Mutating a minibinder against TnpV

The target is the transposon-encoded protein TnpV from Eubacteriales, possibly just one domain of it.

Target sequence: MEYQEKDGLLYPELAVAEPEDDKPLTKYGTRFKKYLKEEHPGRYAILRNNLELMAVCHRVEREANEYEDDLLRQLRKDHPAPKTDDFLKTVQYNNWLYKTAEEMTLENVVFRNR

Starting binder sequence: SEAILAAIKAMQREAFRKWVEKKMQLPEALEKGGSEEEIEKLRREKEGLKEYFRFLWDLYVEVREAIQQ

Computed backbone of the complex, before any changes:
Amino acid sequence: MEYQEKDGLLYPELAVAEPEDDKPLTKYGTRFKKYLKEEHPGRYAILRNNLELMAVCHRVEREANEYEDDLLRQLRKDHPAPKTDDFLKTVQYNNWLYKTAEEMTLENVVFRNR
Amino acid sequence: SEAILAAIKAMQREAFRKWVEKKMQLPEALEKGGSEEEIEKLRREKEGLKEYFRFLWDLYVEVREAIQQ
Repeated sequence: MEYQEKDGLLYPELAVAEPEDDKPLTKYGTRFKKYLKEEHPGRYAILRNNLELMAVCHRVEREANEYEDDLLRQLRKDHPAPKTDDFLKTVQYNNWLYKTAEEMTLENVVFRNR
Repeated sequence: SEAILAAIKAMQREAFRKWVEKKMQLPEALEKGGSEEEIEKLRREKEGLKEYFRFLWDLYVEVREAIQQ
């Protein structure tokens, strides 16, 4: 086994996956992985066999999270939180807010063939 | 240019705003017992706005990449 030295540390000569590829997927990455396996199994197999599947899943997850953040910013601007001491109304608003952004994020970013 | 991307982003924001309006109107129409024609029109409009927003997002990416050349 051969190693390359960089910044005083030894690394294997073979390429190492990026650190974020080793992390577990969160909500949107997990949803995308399942979607791809169920709806595009040929593509899923190709990516898995090429050792690219987790990198693609993490990229989709990052894109979905950024997309959702933009939508949430717009929703809060267009539909400000109610000015109330009523906890139930605050919870209802937040549930609506996140569910609304999630619906568009799932349909336009997550549930797409890659 | 930056102006073109800003224009596409403004169109995206307007499309999303309209989609949210249809999303809010649909359950109200169902509860009121709106006609089947009215409910189907709202569903078609909501679906069309979703597809338009997706198109604008894809366009933004394509234009941004073209500008970087």

Every structure here, and every gain, loss or lack of change, is a computational estimate rather than a measurement.

The first design carries W19->F in the binder's first helix, and the modelled interface deteriorates. Tryptophan rests against the target's T100, E103 and M104, whereas phenylalanine reaches only M104. The smaller ring probably covers too little of this helical surface, despite new salt bridges elsewhere. The starting sequence remains the baseline, the best design so far, from which each new one is made and against which it is judged.

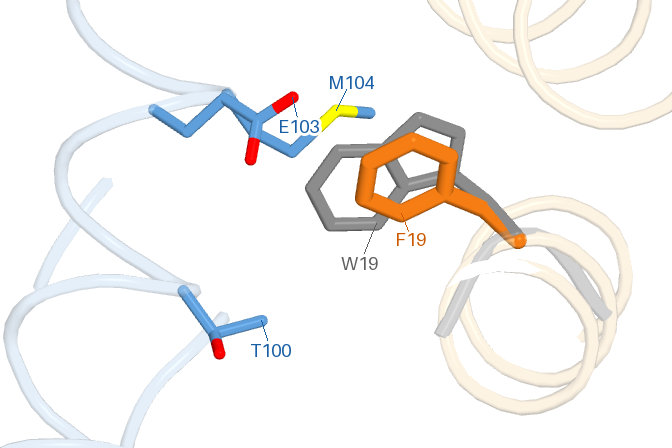
W19->F beside target residues T100, E103 and M104, with the old side chain gray, the new one orange and the target's residues blue. These views use one predicted model apiece and draw its polar contacts as dashes; the text goes by what most predictions agree on, which may be fewer bonds.

With V20->E, also in the first helix, the modelled interface deteriorates sharply. Valine sits among the target's L75, H79 and W96, while the glutamate variant has no reliably predicted placement. A likely reason is the cost of taking a charge out of water and into largely nonpolar surroundings. The baseline keeps V20.

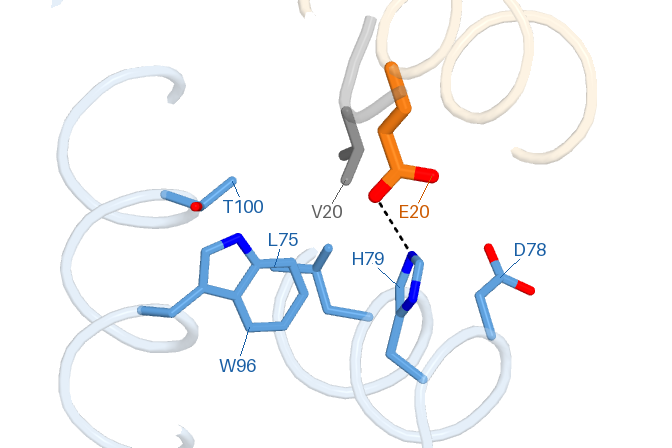
V20->E with target residues L75, D78, H79, W96 and T100.

In the binder's second helix, K50->P makes the modelled interface deteriorate badly. Lysine lies along the target's M104 and E107 and forms a salt bridge with E107; proline only grazes M104 and N108. Proline also lacks the backbone NH that a helix needs for hydrogen bonding, so it may distort the binder as well. K50 stays.

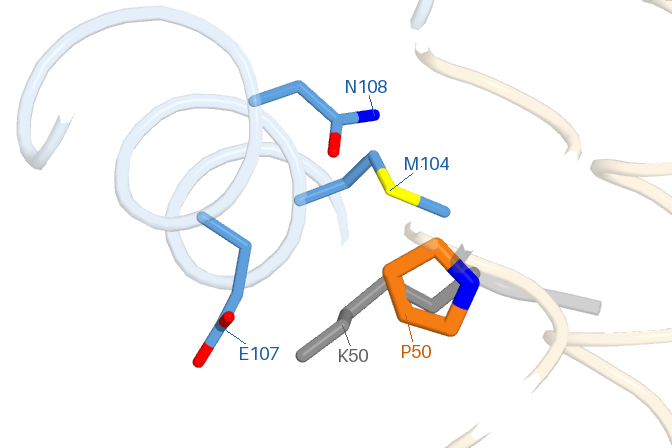
K50->P near target residues M104, E107 and N108.

The next design tries W19->K, and the modelled interface deteriorates greatly, leaving the binder's position uncertain. Lysine could in principle pair with the target's E103, but it has no broad face to lay over T100 and M104. Together with the phenylalanine result, this suggests that tryptophan's large ring matters, and the baseline retains it.

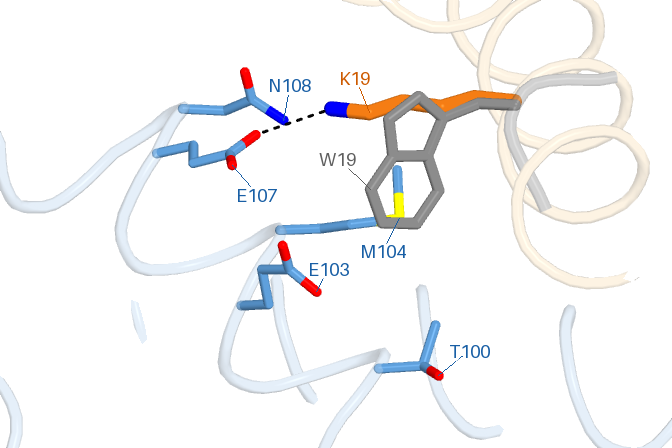
W19->K with target residues T100, E103, M104, E107 and N108.

After F16->Q in the first helix, the modelled interface deteriorates by a wide margin. Phenylalanine nestles among the target's L71, Q74, L75 and M104. Glutamine hydrogen-bonds to Y67 and Q74 but loses L75, and the binder's W19 shifts from T100 and E103 toward E107 and N108. The new hydrogen bonds appear to be a poor trade for a nonpolar ring that holds the helix in place. The mutation is dropped.

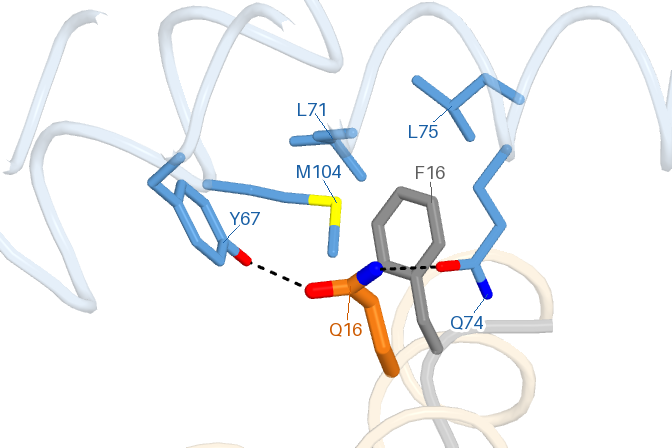
F16->Q among target residues Y67, L71, Q74, L75 and M104.

Combining F16->D, K50->Y and R54->A, the next design sees the modelled interface deteriorate severely, with no dependable arrangement of the two chains. It puts a charge in the ring's place at 16, removes the salt bridge to the target's E107, and shortens the arginine that lay against the target's N108 and R112. Any of these could hurt, and this design cannot separate them. None is kept.

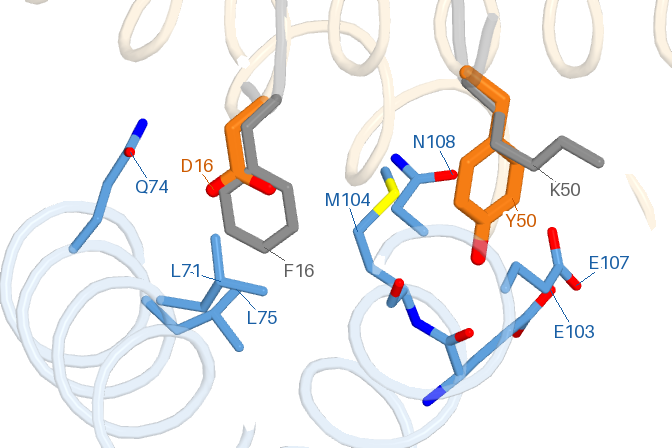
K50->Y and F16->D laid onto the baseline's pose, with target residues L71, Q74, L75, E103, M104, E107 and N108.

Further along the second helix comes D58->F, with which the modelled interface deteriorates. Aspartate forms a salt bridge with the target's R112. Phenylalanine still touches that arginine but cannot balance its charge, and the binder's R54 loses its hold on R112 too. An acid seems the better partner here, and D58 remains.

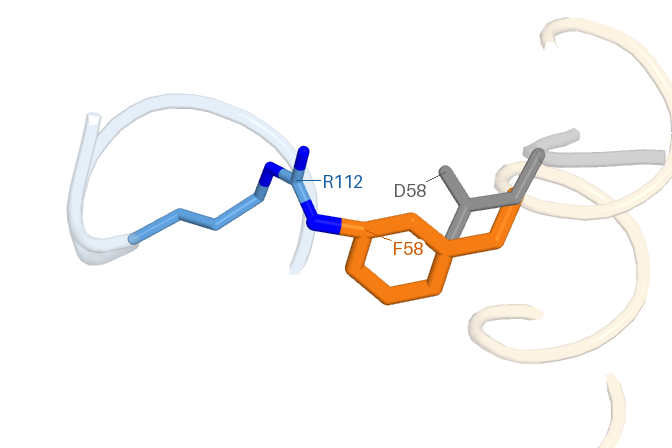
D58->F next to target residue R112.

When the second helix takes K46->N, the modelled interface deteriorates. Lysine reaches the target's E103 to form a salt bridge, but the shorter, neutral asparagine makes no lasting contact. The binder's K50 picks up a bridge to E103, apparently without making up the difference. The baseline is unchanged.

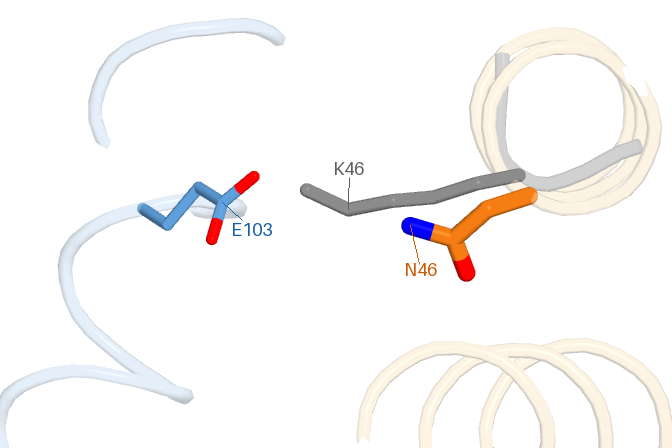
K46->N and target residue E103.

Now K50->Y is tried alone, and the modelled interface deteriorates heavily, with no trustworthy position for the binder. A bulky, neutral ring may fit poorly where the flexible lysine runs past the target's M104 to E107. The mutation is discarded. It could account for the earlier triple mutant's result by itself, although that does not show F16->D or R54->A to be harmless.

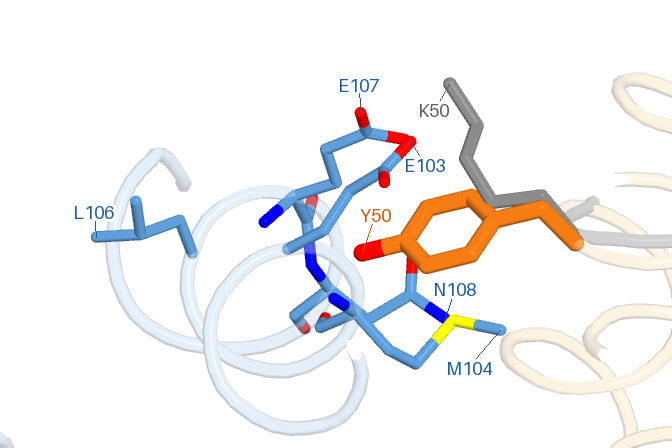
K50->Y laid onto the baseline's pose, with target residues E103, M104, L106, E107 and N108.

The next design brings together V20->A, Y52->K and F53->S, and the modelled interface improves. Alanine at 20 keeps the target's W96 but gives up L75 and H79, serine at 53 keeps M104 but gives up Y67 and L71, and neither residue at 52 steadily touches the target. Elsewhere, the binder's Q12 gains a hydrogen bond to Y67, and its R13 gains a salt bridge to D70 and contact with L71, while its K46 and K50 lose their salt bridges. Smaller side chains may let the helices settle differently, but no single mutation can be credited. All three enter the new baseline.

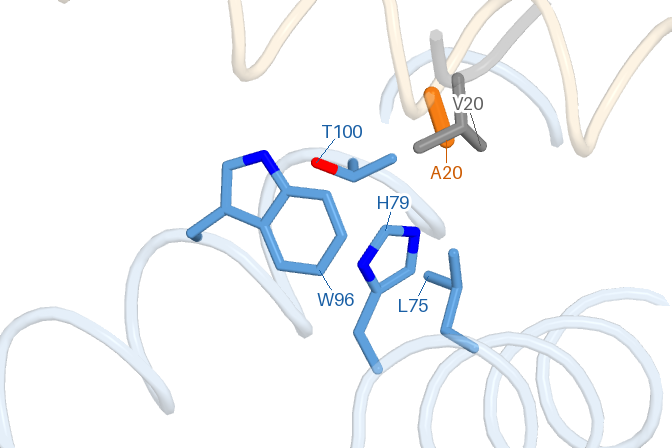
V20->A with target residues L75, H79, W96 and T100.

On this baseline, S53->N is tried, and the modelled interface improves. Asparagine keeps serine's contact with the target's M104 and adds a hydrogen bond to Y67, plausibly because its amide reaches further. The binder's Q12 gives up its own bond to Y67, but its K9 gains a salt bridge to D70 and its K46 pairs with E103 again. N53 is carried forward into the baseline.

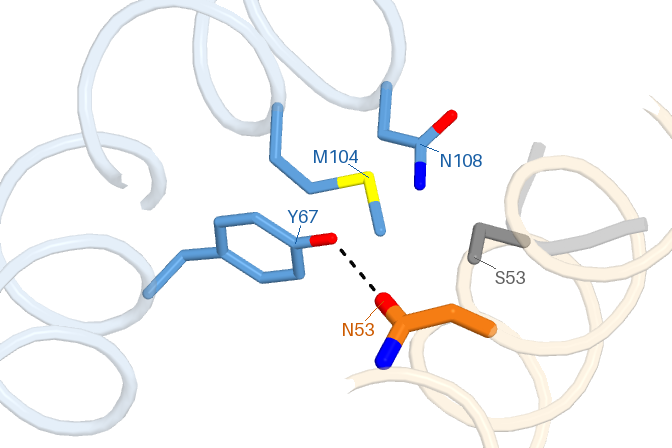
S53->N with target residues Y67, M104 and N108.

With M24->I, K46->A and R64->G together, the modelled interface deteriorates markedly. The binder's M24 had touched the target's H79 and W96, its K46 had paired with E103, and its R64 with E66. None of the replacements holds a stable contact. Losses at such widely spaced positions probably add up, though their shares are unknown, and all three mutations are set aside.

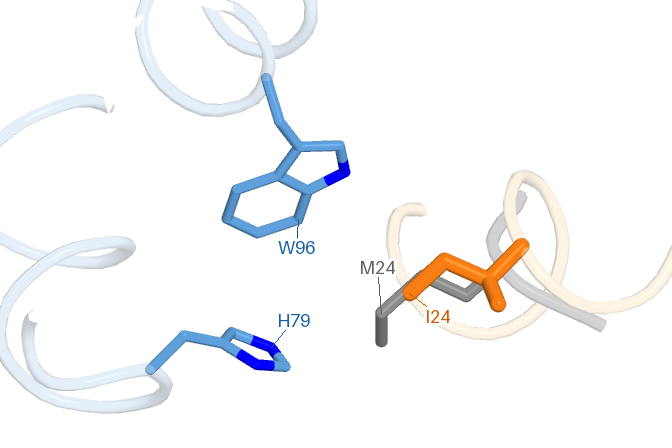
M24->I near target residues H79 and W96.

F16->Y adds just a hydroxyl group, yet the modelled interface deteriorates steeply. Tyrosine still meets the target's L71, Q74 and M104 but loses L75, as glutamine did. Hydrogen bonds from the binder's R13 to Q74 and from its W57 to E63 also disappear. The site seems to accommodate a polar group poorly even on an aromatic ring, so F16 stays.

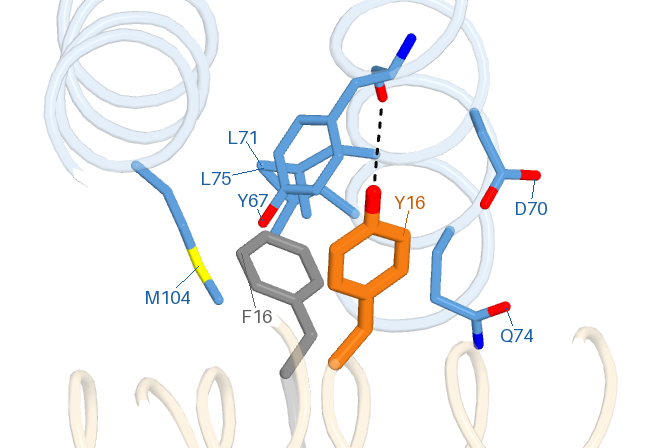
F16->Y among target residues Y67, D70, L71, Q74, L75 and M104.

Another design combines R17->N, R54->Y and W57->F, and the modelled interface deteriorates substantially. Asparagine at 17 hydrogen-bonds to the target's D78, which arginine only brushed. Tyrosine at 54 hydrogen-bonds to E63 and R112 and extends to Y67 and V109. Against these gains, phenylalanine at 57 loses tryptophan's hydrogen bond to E63, and the binder's R13 loses its bonds to D70 and Q74 and approaches the target's positively charged K77. New local contacts can evidently accompany a poorer overall fit. The cause cannot be assigned to one mutation, and the baseline stands.

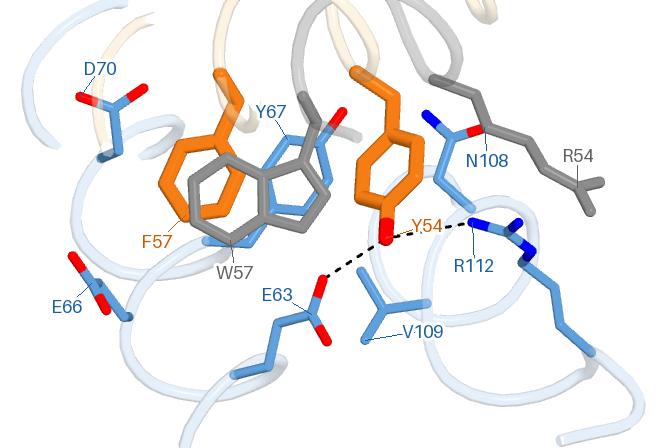
R54->Y and W57->F with target residues E63, E66, Y67, D70, N108, V109 and R112.

Three mutations in the first helix, R13->A, F16->M and A20->K, make the modelled interface deteriorate drastically, and the binder cannot be placed with confidence. They remove arginine's salt bridge to the target's D70, take the ring away from L71 and L75, and put a long, charged side chain where alanine had no steady contact. Earlier results make 16 and 20 reasonable suspects, but neither is isolated here. None is retained.

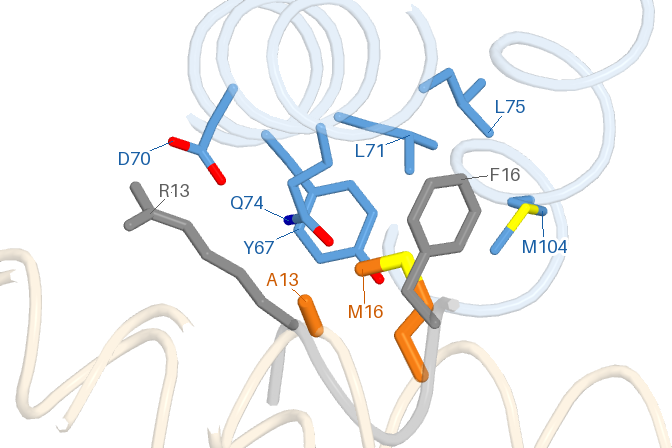
F16->M and R13->A with target residues Y67, D70, L71, Q74, L75 and M104.

For M24->T, N53->I and R64->N, the modelled interface again deteriorates sharply, and the predicted complex is unreliable. Threonine is shorter than the methionine that reached the target's H79 and W96, isoleucine's side chain cannot hydrogen-bond to Y67, and asparagine has no charge to offer E66. These are possible explanations only, and the baseline takes none of the three.

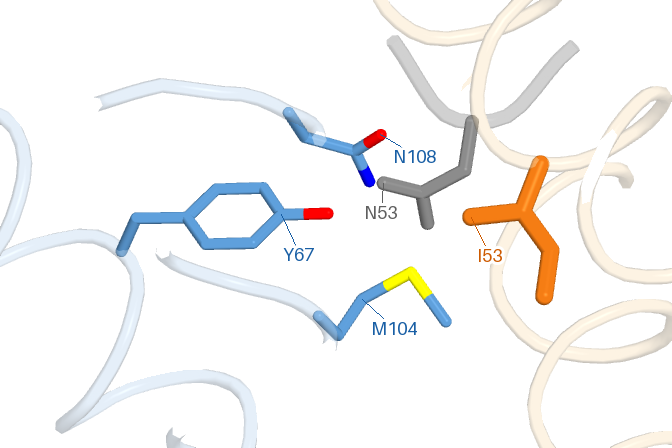
N53->I with target residues Y67, M104 and N108.

The single mutation R13->Q leaves the modelled interface essentially unchanged. Glutamine loses the salt bridge to the target's D70 but preserves both the contact and the backbone hydrogen bond with Q74. That salt bridge therefore looks dispensable, perhaps because the binder's K9 also pairs with D70. With no clear gain, R13 stays.

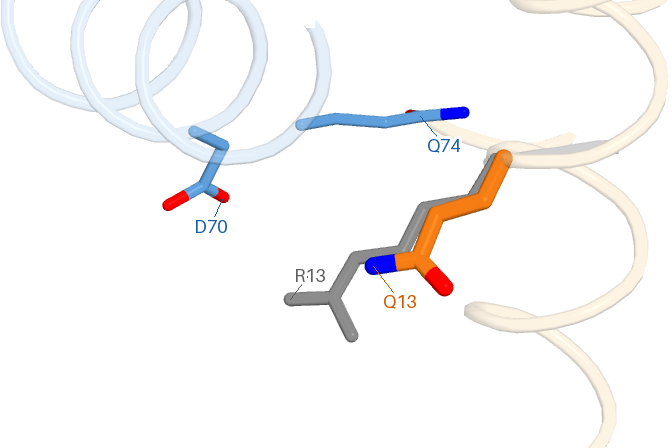
R13->Q beside target residues D70 and Q74.

K23->Y, in the first helix, causes the modelled interface to deteriorate greatly. Lysine lies against the target's T100 and forms a salt bridge with E103; tyrosine touches both but carries no charge. The binder's K46 also loses its bridge to E103, and its M24 slips from H79. Lost charge pairing and added bulk probably both contribute, and K23 is kept.

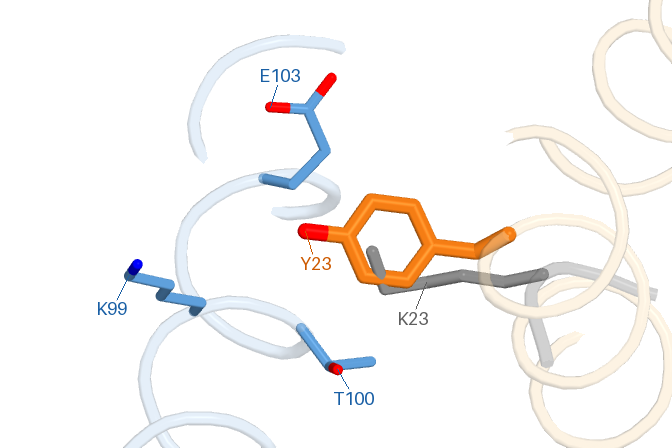
K23->Y with target residues K99, T100 and E103.

With R54->N, the modelled interface deteriorates by a large amount. Arginine lies against the target's N108 and R112, despite sharing R112's positive charge. Asparagine removes that pairing of like charges and hydrogen-bonds to N108, but it no longer reaches R112, and the binder's K50 loses its backbone hydrogen bond to N108. Arginine's reach may outweigh the repulsion, though the contacts do not fully explain so large an effect. R54 stays.

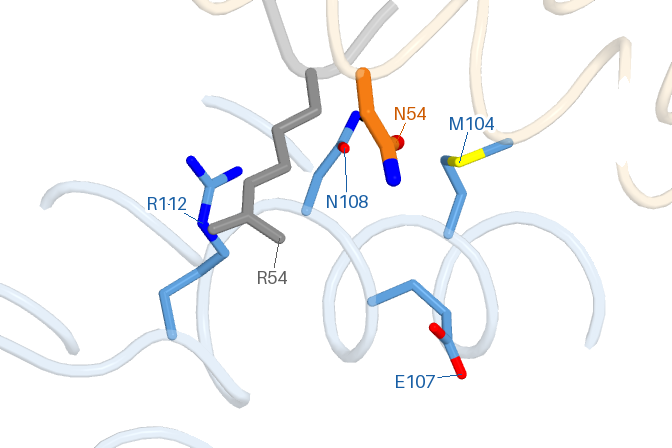
R54->N with target residues M104, E107, N108 and R112.

The best design overall is the baseline reached with S53->N, which differs from the start by V20->A, Y52->K and F53->N. Its modelled interface is greatly improved over the starting one and is predicted with confidence.

Best binder sequence: SEAILAAIKAMQREAFRKWAEKKMQLPEALEKGGSEEEIEKLRREKEGLKEKNRFLWDLYVEVREAIQQ

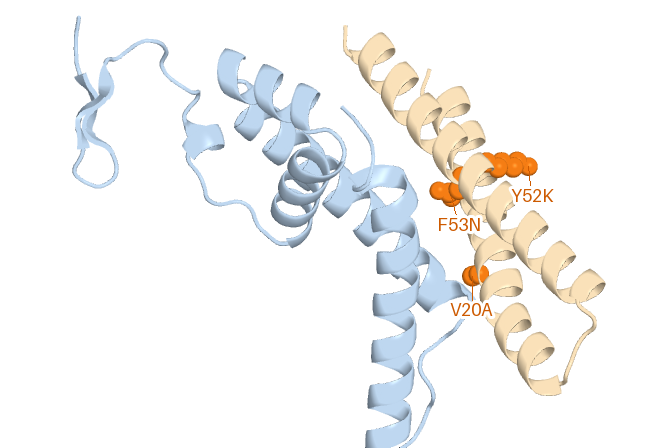
The whole complex, with the target pale blue, the binder pale orange and the side chains that differ from the start shown as orange spheres.

Against this target, the predictions favor an aromatic core on the binder's first helix: phenylalanine at 16 for the target's L71, L75 and M104, and tryptophan at 19 across T100, E103 and M104. On the second helix, they favor asparagine over serine at 53, where it hydrogen-bonds to the target's Y67. Alanine suffices at 20 in the company of the mutations at 52 and 53.

Around that core, they favor complementary charges and long side chains: lysines at 23 and 46 for the target's E103, lysine at 50 for E107, aspartate at 58 for R112, and arginine at 54 to span N108 and R112. Position 13 accepts arginine or glutamine beside the target's Q74. The binder's M24, W57 and R64 also contribute contacts, but were only changed in combinations, so their individual importance is less certain.

The predictions disfavor polar groups at 16, phenylalanine or lysine at 19, glutamate at 20, proline at 50, asparagine at 46 or 54, and aromatic rings in place of the charged residues at 23, 50 and 58.